# Side-chain changes in a minibinder against a Liquorilactobacillus acetyltransferase

A protein surface that mixes charged, polar and nonpolar groups poses a difficult chemical problem. A binder gains from covering the greasy parts, but every polar group it buries gives up water and needs a new partner. Here the surface belonged to ribosomal-protein-alanine N-acetyltransferase from Liquorilactobacillus, and the binder was a 65-residue miniprotein. All structures and binding effects described here were computed, and none was measured.

Target sequence, possibly a single domain of the protein: MAENPKQTEFSFKNRHVLINKKSFLVSRAIVPDIPELLKMQEKVYPNDNSWNFGVFEAEIKNKNNNLYLIMRHEDRLVAFIGAFFDRRKRDVHITNVAVTPIFQRKGLGRYLLEVMIDYADELNYRSLSLEVRLSNKTAQALYKSLGFTSYGLKKEYYVSNREDAVDMRYEFSRKGNGKNE

Starting binder sequence: MKIFTVKFKGELKEVARFLRERLGVEAKSNEMGNLLPAKYKGYDLTFKKTAEELKLFVKREDEPN

The predicted pose of the binder on its target:
Amino acid sequence: MAENPKQTEFSFKNRHVLINKKSFLVSRAIVPDIPELLKMQEKVYPNDNSWNFGVFEAEIKNKNNNLYLIMRHEDRLVAFIGAFFDRRKRDVHITNVAVTPIFQRKGLGRYLLEVMIDYADELNYRSLSLEVRLSNKTAQALYKSLGFTSYGLKKEYYVSNREDAVDMRYEFSRKGNGKNE
Amino acid sequence: MKIFTVKFKGELKEVARFLRERLGVEAKSNEMGNLLPAKYKGYDLTFKKTAEELKLFVKREDEPN
């Protein structure tokens, strides 16, 4: 039986991208980025103090299973996305997406999600998955426009307010995905 | 900081129930729903659920991150 997908460490090449006539540098997050990641997390989610340096460090250093990408505009961190690559289920689970307020709704989140979808495809994963608040219709619409569909509800998923999560999934429909038995 | 990992098929709401009922600790999940910070006996605890794993991050409260 062939091992599929095959990876030991992600080889993400830094790239410049033009979105709405502005240039962004996309790169893999590294430990020196953590102070800026913490500040952006606080700005985007001001009542969320769950992330600390140690948690980010552990996630970023888990290079065999995690991929964290950041976007910079004029050397300022403006967005990031994190995902866990589950080899057993062949699913890429999106664990964090954040875009600084002044760049929200300008395509940055969409771009980062597209990068993850493309990477999952290159590595022969079967799907991507995420949870999103039932009340967050804007994010749900974005995910639907990318090809995610509602897979079900996770009742009272968010401990803070007992809100349900919509469990959304992107499935590759190519013959090659999931061929291993 | 110390990190412990166990196999866990449940959700963080079950961890929160355990903390409340057995340890008297109230906890609220983060905005994304996958982290559960708590404080217990001088330690900062953070539970993270990913797939079928539960990770517990432990550090002393008086220790700078």

At each step, a script mutated the best design so far, and the result was compared with that design.

## Step 1: T to K at position 50

Changing T to K at position 50, in the binder's third strand, lowered predicted affinity. The threonine had rested against target F84. The lysine variant could not be placed reliably on the target, so its contacts offered no explanation. One possibility is that a second positive charge was unwelcome near binder K48, which already formed a salt bridge with target E59. The starting design was retained.

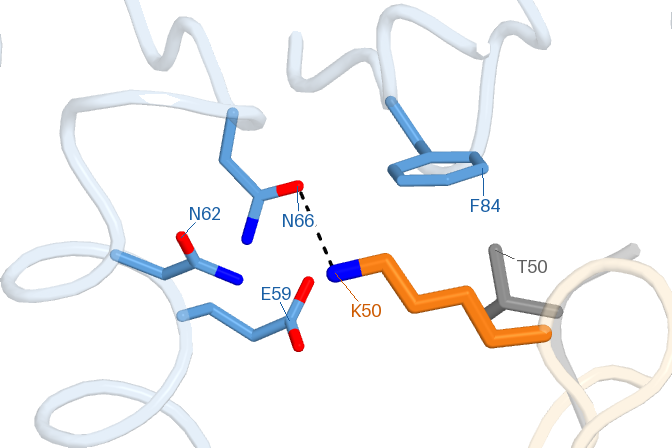
Binder T to K at position 50 with target E59, N62, N66 and F84, showing the old side chain in gray, the new one in orange and target residues in blue. Here and below, any dashes link polar atoms that lie close in one sampled model; some don't hold up in repeat predictions, and the text doesn't count them.

## Step 2: K to L at position 28

The mutation of K to L at position 28 was predicted to be neutral. Both side chains at this loop position lay against target S160, suggesting that the contact did not need a charge. Elsewhere, binder N30 and N34 gained hydrogen bonds to target S50 and W51, respectively, and binder M32 reached target Y45, while binder T46 left target V55. The leucine was not kept.

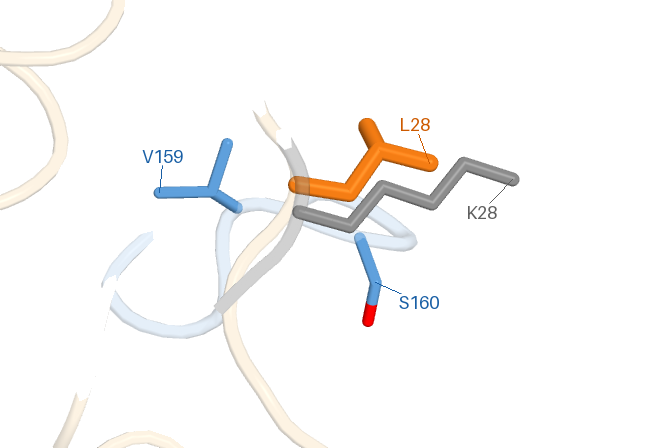
Binder K to L at position 28, with target V159 and S160.

## Step 3: N to Q at position 65

With N to Q at position 65, the binder's last residue, predicted affinity was essentially unchanged. The asparagine had touched target F53 and hydrogen-bonded to the backbone of target G54. The longer glutamine kept only the F53 contact. The lost bond was probably worth little, as is common at a flexible chain end. The starting design remained the best so far.

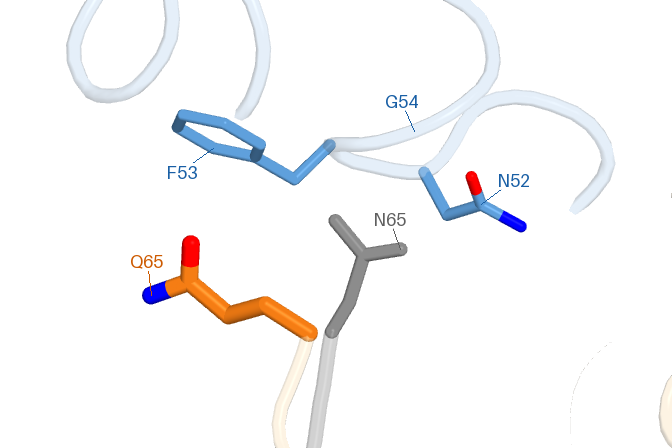
Binder N to Q at position 65, with target N52, F53 and G54.

## Step 4: P to V at position 37

Predicted affinity increased with P to V at position 37, in the binder's second strand. Valine sat against target S50, as proline had. The backbone of binder S29 gained a hydrogen bond to target S160, while binder K28 left that residue and binder E11 lost its salt bridge to target K154.

These exchanges did not clearly explain the gain. Valine favors strand geometry and restores the backbone NH that proline lacks, so it may have supported the strand better. V37 was carried forward.

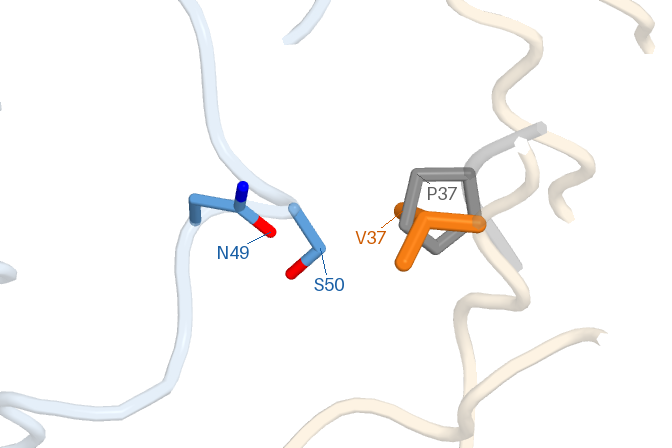
Binder P to V at position 37, with target N49 and S50.

## Step 5: A to M at position 16

Replacing A with M at position 16, in the binder's first helix, was predicted to be strongly deleterious. Methionine still touched target V159, as alanine had. However, binder L36 lost contact with V159, and binder S29 lost its hydrogen bonds with the V159 backbone and target S160. The larger side chain probably held this target loop away from its other partners. A16 stayed.

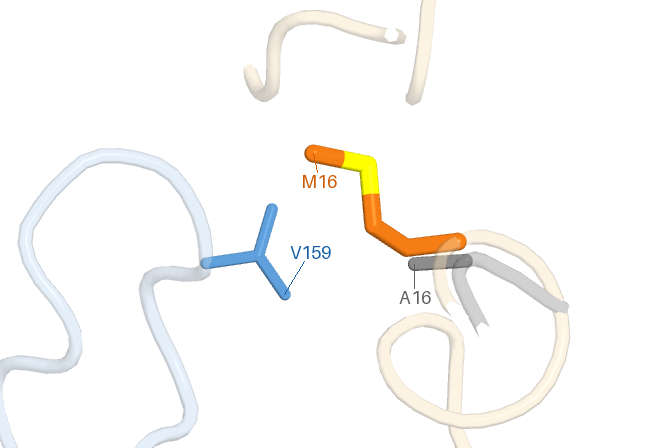
Binder A to M at position 16, with target V159.

## Step 6: L to M at position 36

L to M at position 36 made no appreciable difference to predicted affinity. From the second strand, either residue offered a nonpolar side chain of similar size to target V159. The backbone of binder E31 switched its hydrogen bond from target D48 to Y158, and binder M32 and T50 lost contact with target N96 and F84, respectively. Leucine was retained.

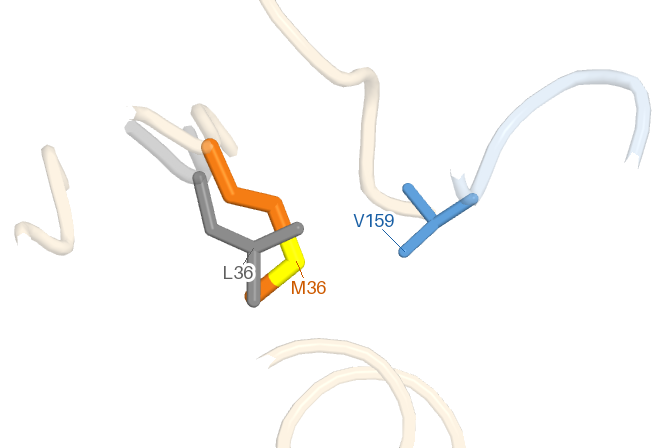
Binder L to M at position 36, with target V159.

## Step 7: M to F at position 32 and K to F at position 48

Together, M to F at position 32 and K to F at position 48 raised predicted affinity sharply. In the binder loop, M32 had touched only target N96, whereas F32 lay across T95, N96 and V97. In the third strand, F48 gave up the lysine's salt bridge to target E59 but stayed against that residue and also covered W51 and V55.

Nearby, binder L35 reached target V55, binder T46 hydrogen-bonded to target N52, and the binder E31 backbone bonded to target Y158. The bond from binder S29 to target S160 was lost, as was the contact of binder T50 with target F84.

Burying nonpolar surface under rigid rings plausibly outweighed an exposed salt bridge, although the gain could not be divided between the mutations. Both were carried forward.

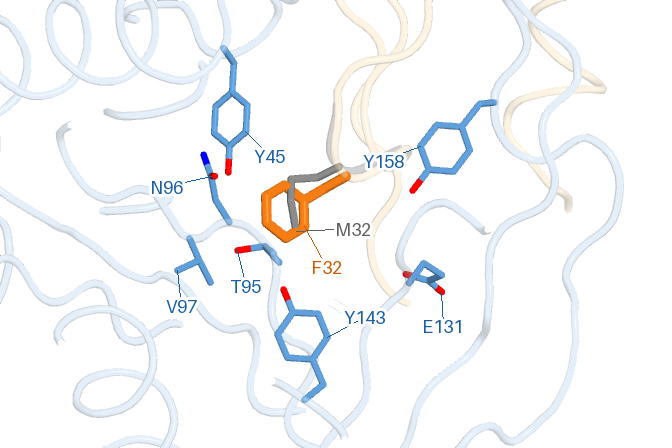
Binder M to F at position 32, with target Y45, T95, N96, V97, E131, Y143 and Y158.

## Step 8: N to S at position 30 and F to Y at position 48

The combination of N to S at position 30 and F to Y at position 48 was predicted to be neutral. Binder N30, in a loop, had only grazed target D48, S50, W51, R133 and Y158, and serine did much the same without reaching W51. Binder Y48 hydrogen-bonded to target E59 but lost the contacts with W51 and V55. Either both mutations mattered little or their effects cancelled. Neither was kept.

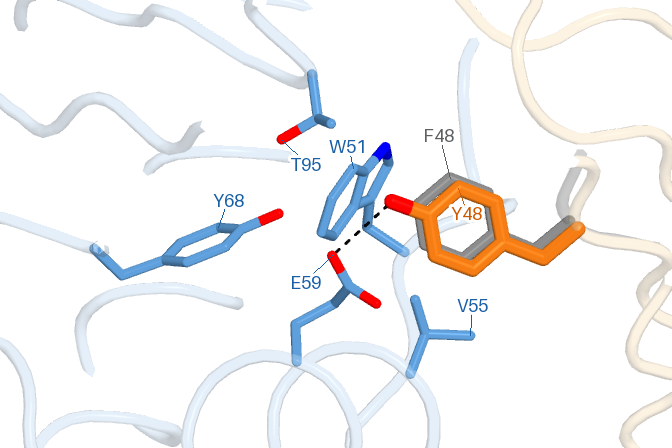
Binder F to Y at position 48, with target W51, V55, E59, Y68 and T95.

## Step 9: N to F at position 30 and F to I at position 57

Predicted affinity fell steeply with N to F at position 30 and F to I at position 57. Binder N30 had sat at the edge of a largely polar patch, and binder F57, in the fourth strand, had covered target G54, V55 and A58. No dependable binding arrangement emerged for the variant. Crowding at position 30 or poorer coverage of the target helix could have been responsible. Both mutations were discarded.

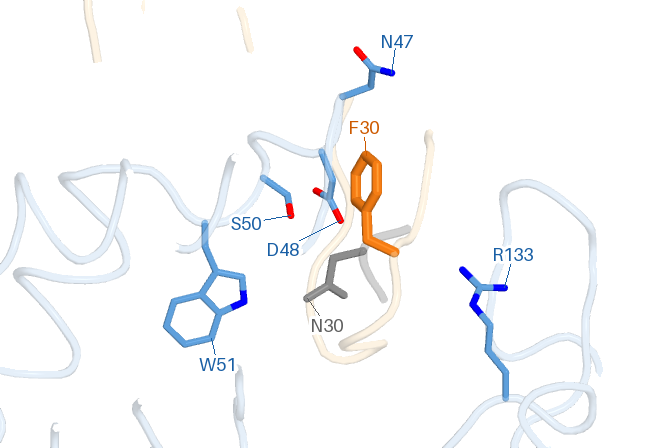
Binder N to F at position 30, with target N47, D48, S50, W51 and R133.

## Step 10: A to M at position 27 and F to M at position 57

Predicted affinity was much lower with A to M at position 27 and F to M at position 57. Loop position 27 only skimmed target V159 and S160, before and after. Binder M57 kept target G54 and V55 but lost A58. Binder N65 traded its backbone hydrogen bond with target F53 for a simple contact, while binder S29 and T50 regained target S160 and F84, respectively.

A flat ring may suit the small residues on this target helix better than a flexible chain, but added bulk at position 27 could also have been costly. The design from step 7 remained the best so far.

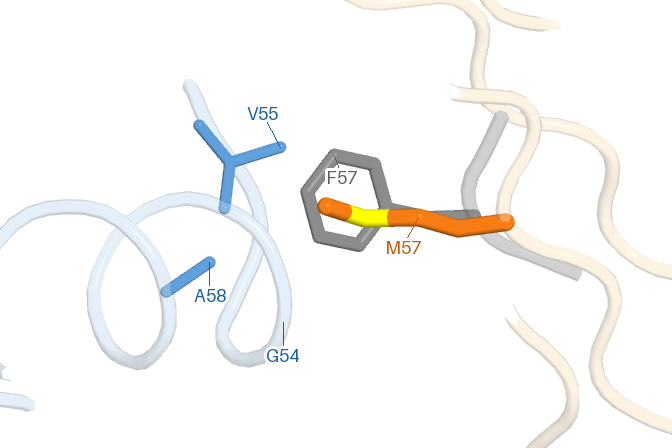
Binder F to M at position 57, with target G54, V55 and A58.

## Step 11: F to Y at position 48

On its own, F to Y at position 48 decreased predicted affinity. As in step 8, tyrosine hydrogen-bonded to target E59 and lost W51 and V55. Satisfying the hydroxyl apparently drew the ring off its nonpolar partners. The result also hinted that binder S30 had offset this cost in step 8, though serine was not tested alone. F48 was retained.

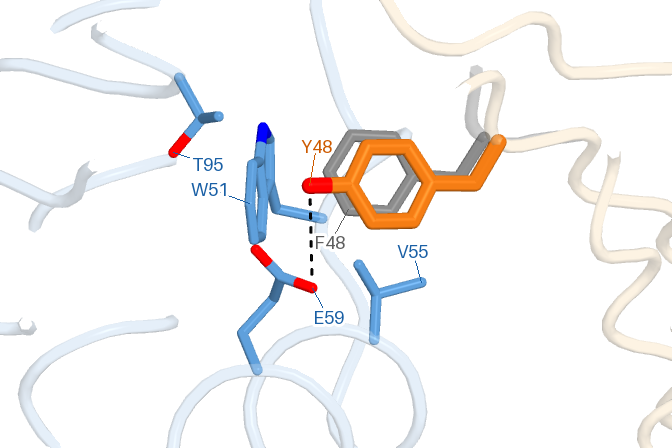
Binder F to Y at position 48, with target W51, V55, E59 and T95.

## Step 12: F to H at position 32

The mutation of F to H at position 32 was predicted to be deleterious. Histidine touched and hydrogen-bonded to target Y45 and N96, but lost T95 and V97. Backbone hydrogen bonds from binder E31 to target Y158 and from binder N65 to target F53 also disappeared. The gains, including a salt bridge from binder K55 to target E59, did not compensate.

A polar ring pays more to leave water, so broad nonpolar contact was probably worth more here than hydrogen bonding. F32 stayed.

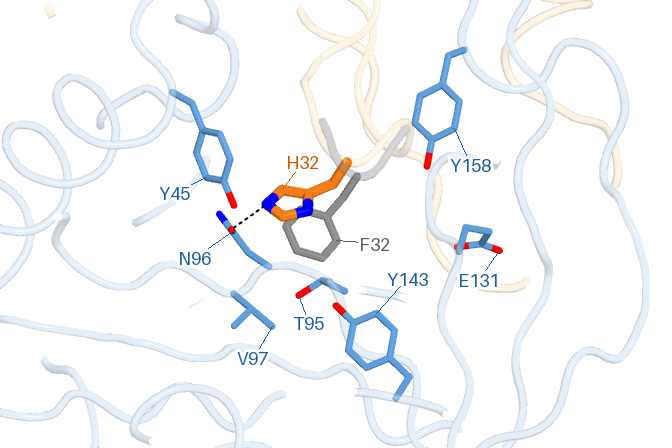
Binder F to H at position 32, with target Y45, T95, N96, V97, E131, Y143 and Y158.

## Step 13: N to K at position 30

A large decrease in predicted affinity followed N to K at position 30. Where asparagine had made only glancing contact, lysine lay against target D48, hydrogen-bonded to the target N47 backbone, and bonded through its own backbone to target R133. Its neighbors shifted, however. Binder E31 lost its salt bridge to R133 and its backbone bond to target Y158, and binder S29 exchanged its bond with the target V159 backbone for other contacts with V159 and S160.

The long, charged side chain seemed to disturb a loop that was already well paired. It was not kept.

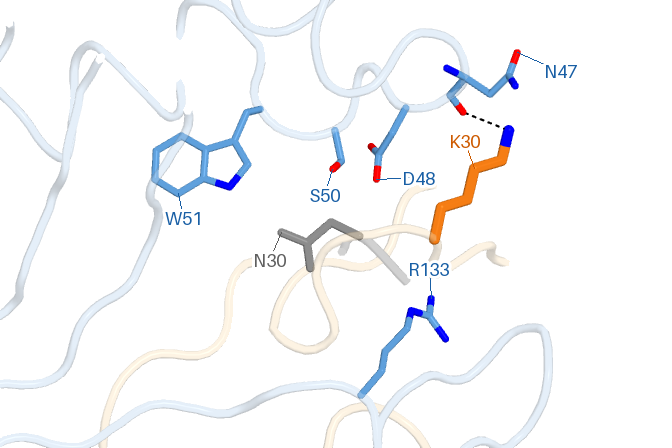
Binder N to K at position 30, with target N47, D48, S50, W51 and R133.

## Step 14: N to K at position 30 and V to Y at position 37

Pairing N to K at position 30 with V to Y at position 37 also left predicted affinity far lower. This time the lysine merely brushed target D48, S50 and Y158, and tyrosine made less contact with target S50 than valine had. Binder N34 lost its hydrogen bond to the target T95 backbone and bonded through its own backbone to target Y157. Binder N65 lost its backbone bond to target F53.

K30 alone had already caused a large predicted loss, so the effect of Y37 was unclear beyond its failure to rescue the design. Both were discarded.

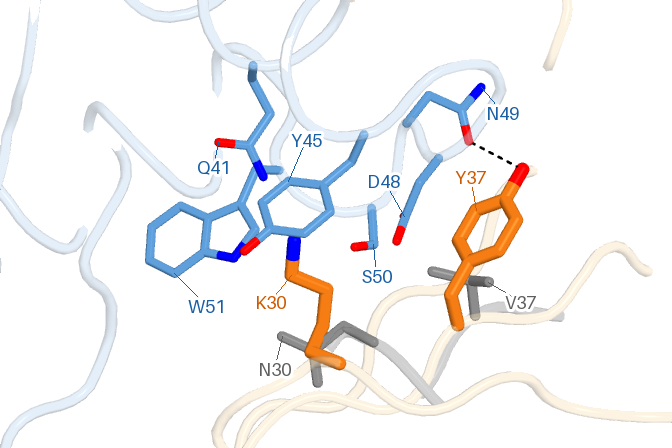
Binder N to K at position 30 and V to Y at position 37, with target Q41, Y45, D48, N49, S50 and W51.

## Step 15: T to K at position 50

Tried again on the best design so far, T to K at position 50 was predicted to be beneficial. The threonine no longer had a steady partner on the target. Lysine formed a salt bridge with target E59, hydrogen-bonded to N66 and lay against F84, while binder T46 lost its bond to target N52.

The same mutation had lowered predicted affinity in step 1, when binder K48 was paired with target E59. Phenylalanine at position 48 had probably freed that carboxylate for a new partner, although positions 32 and 37 had also changed in between. K50 was carried forward.

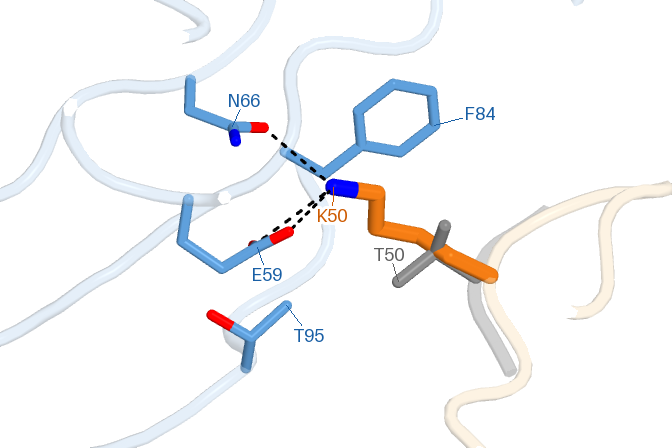
Binder T to K at position 50, with target E59, N66, F84 and T95.

## The final design

The best design overall came from step 15 and combined M to F at position 32, P to V at position 37, K to F at position 48 and T to K at position 50. Its predicted affinity was much higher than that of the starting binder, and its interface was modelled with confidence.

Final binder sequence: MKIFTVKFKGELKEVARFLRERLGVEAKSNEFGNLLVAKYKGYDLTFFKKAEELKLFVKREDEPN

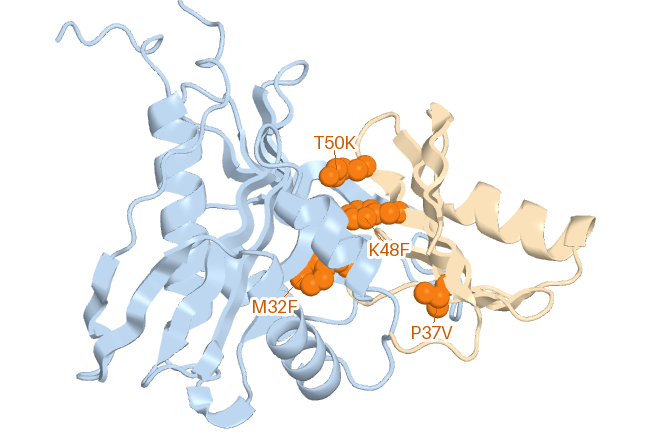
The whole final complex, with the target in pale blue, the binder in pale orange and the side chains that differ from the start as orange spheres.

## What this target wants from a binder

The predictions favored phenylalanine at binder position 32, across target T95, N96 and V97, and at position 48, over target W51, V55 and E59. Polar rings at either position added hydrogen bonds but lowered predicted affinity when tested alone. Binder F57, over target G54, V55 and A58, also appeared worth keeping, though it was only replaced alongside other mutations.

Lysine at binder position 50 was favored as a partner for target E59, N66 and F84, but not in the starting design with its lysine at position 48. Valine was preferred to proline at position 37, against target S50. Around target V159, the predictions favored a small residue at binder position 16 and accepted leucine or methionine at position 36.

The binder loop from S29 to N34 supplied much of the polar pairing, including the salt bridge from E31 to target R133 and bonds with target T95, Y157, Y158 and V159. Within that loop, the predictions favored a small polar residue at position 30 and argued against lysine, and possibly against bulk in general. Positions 28 and 65 tolerated the mutations tried. Throughout, a new contact was not enough to raise predicted affinity when it came at the expense of nonpolar coverage or neighboring bonds.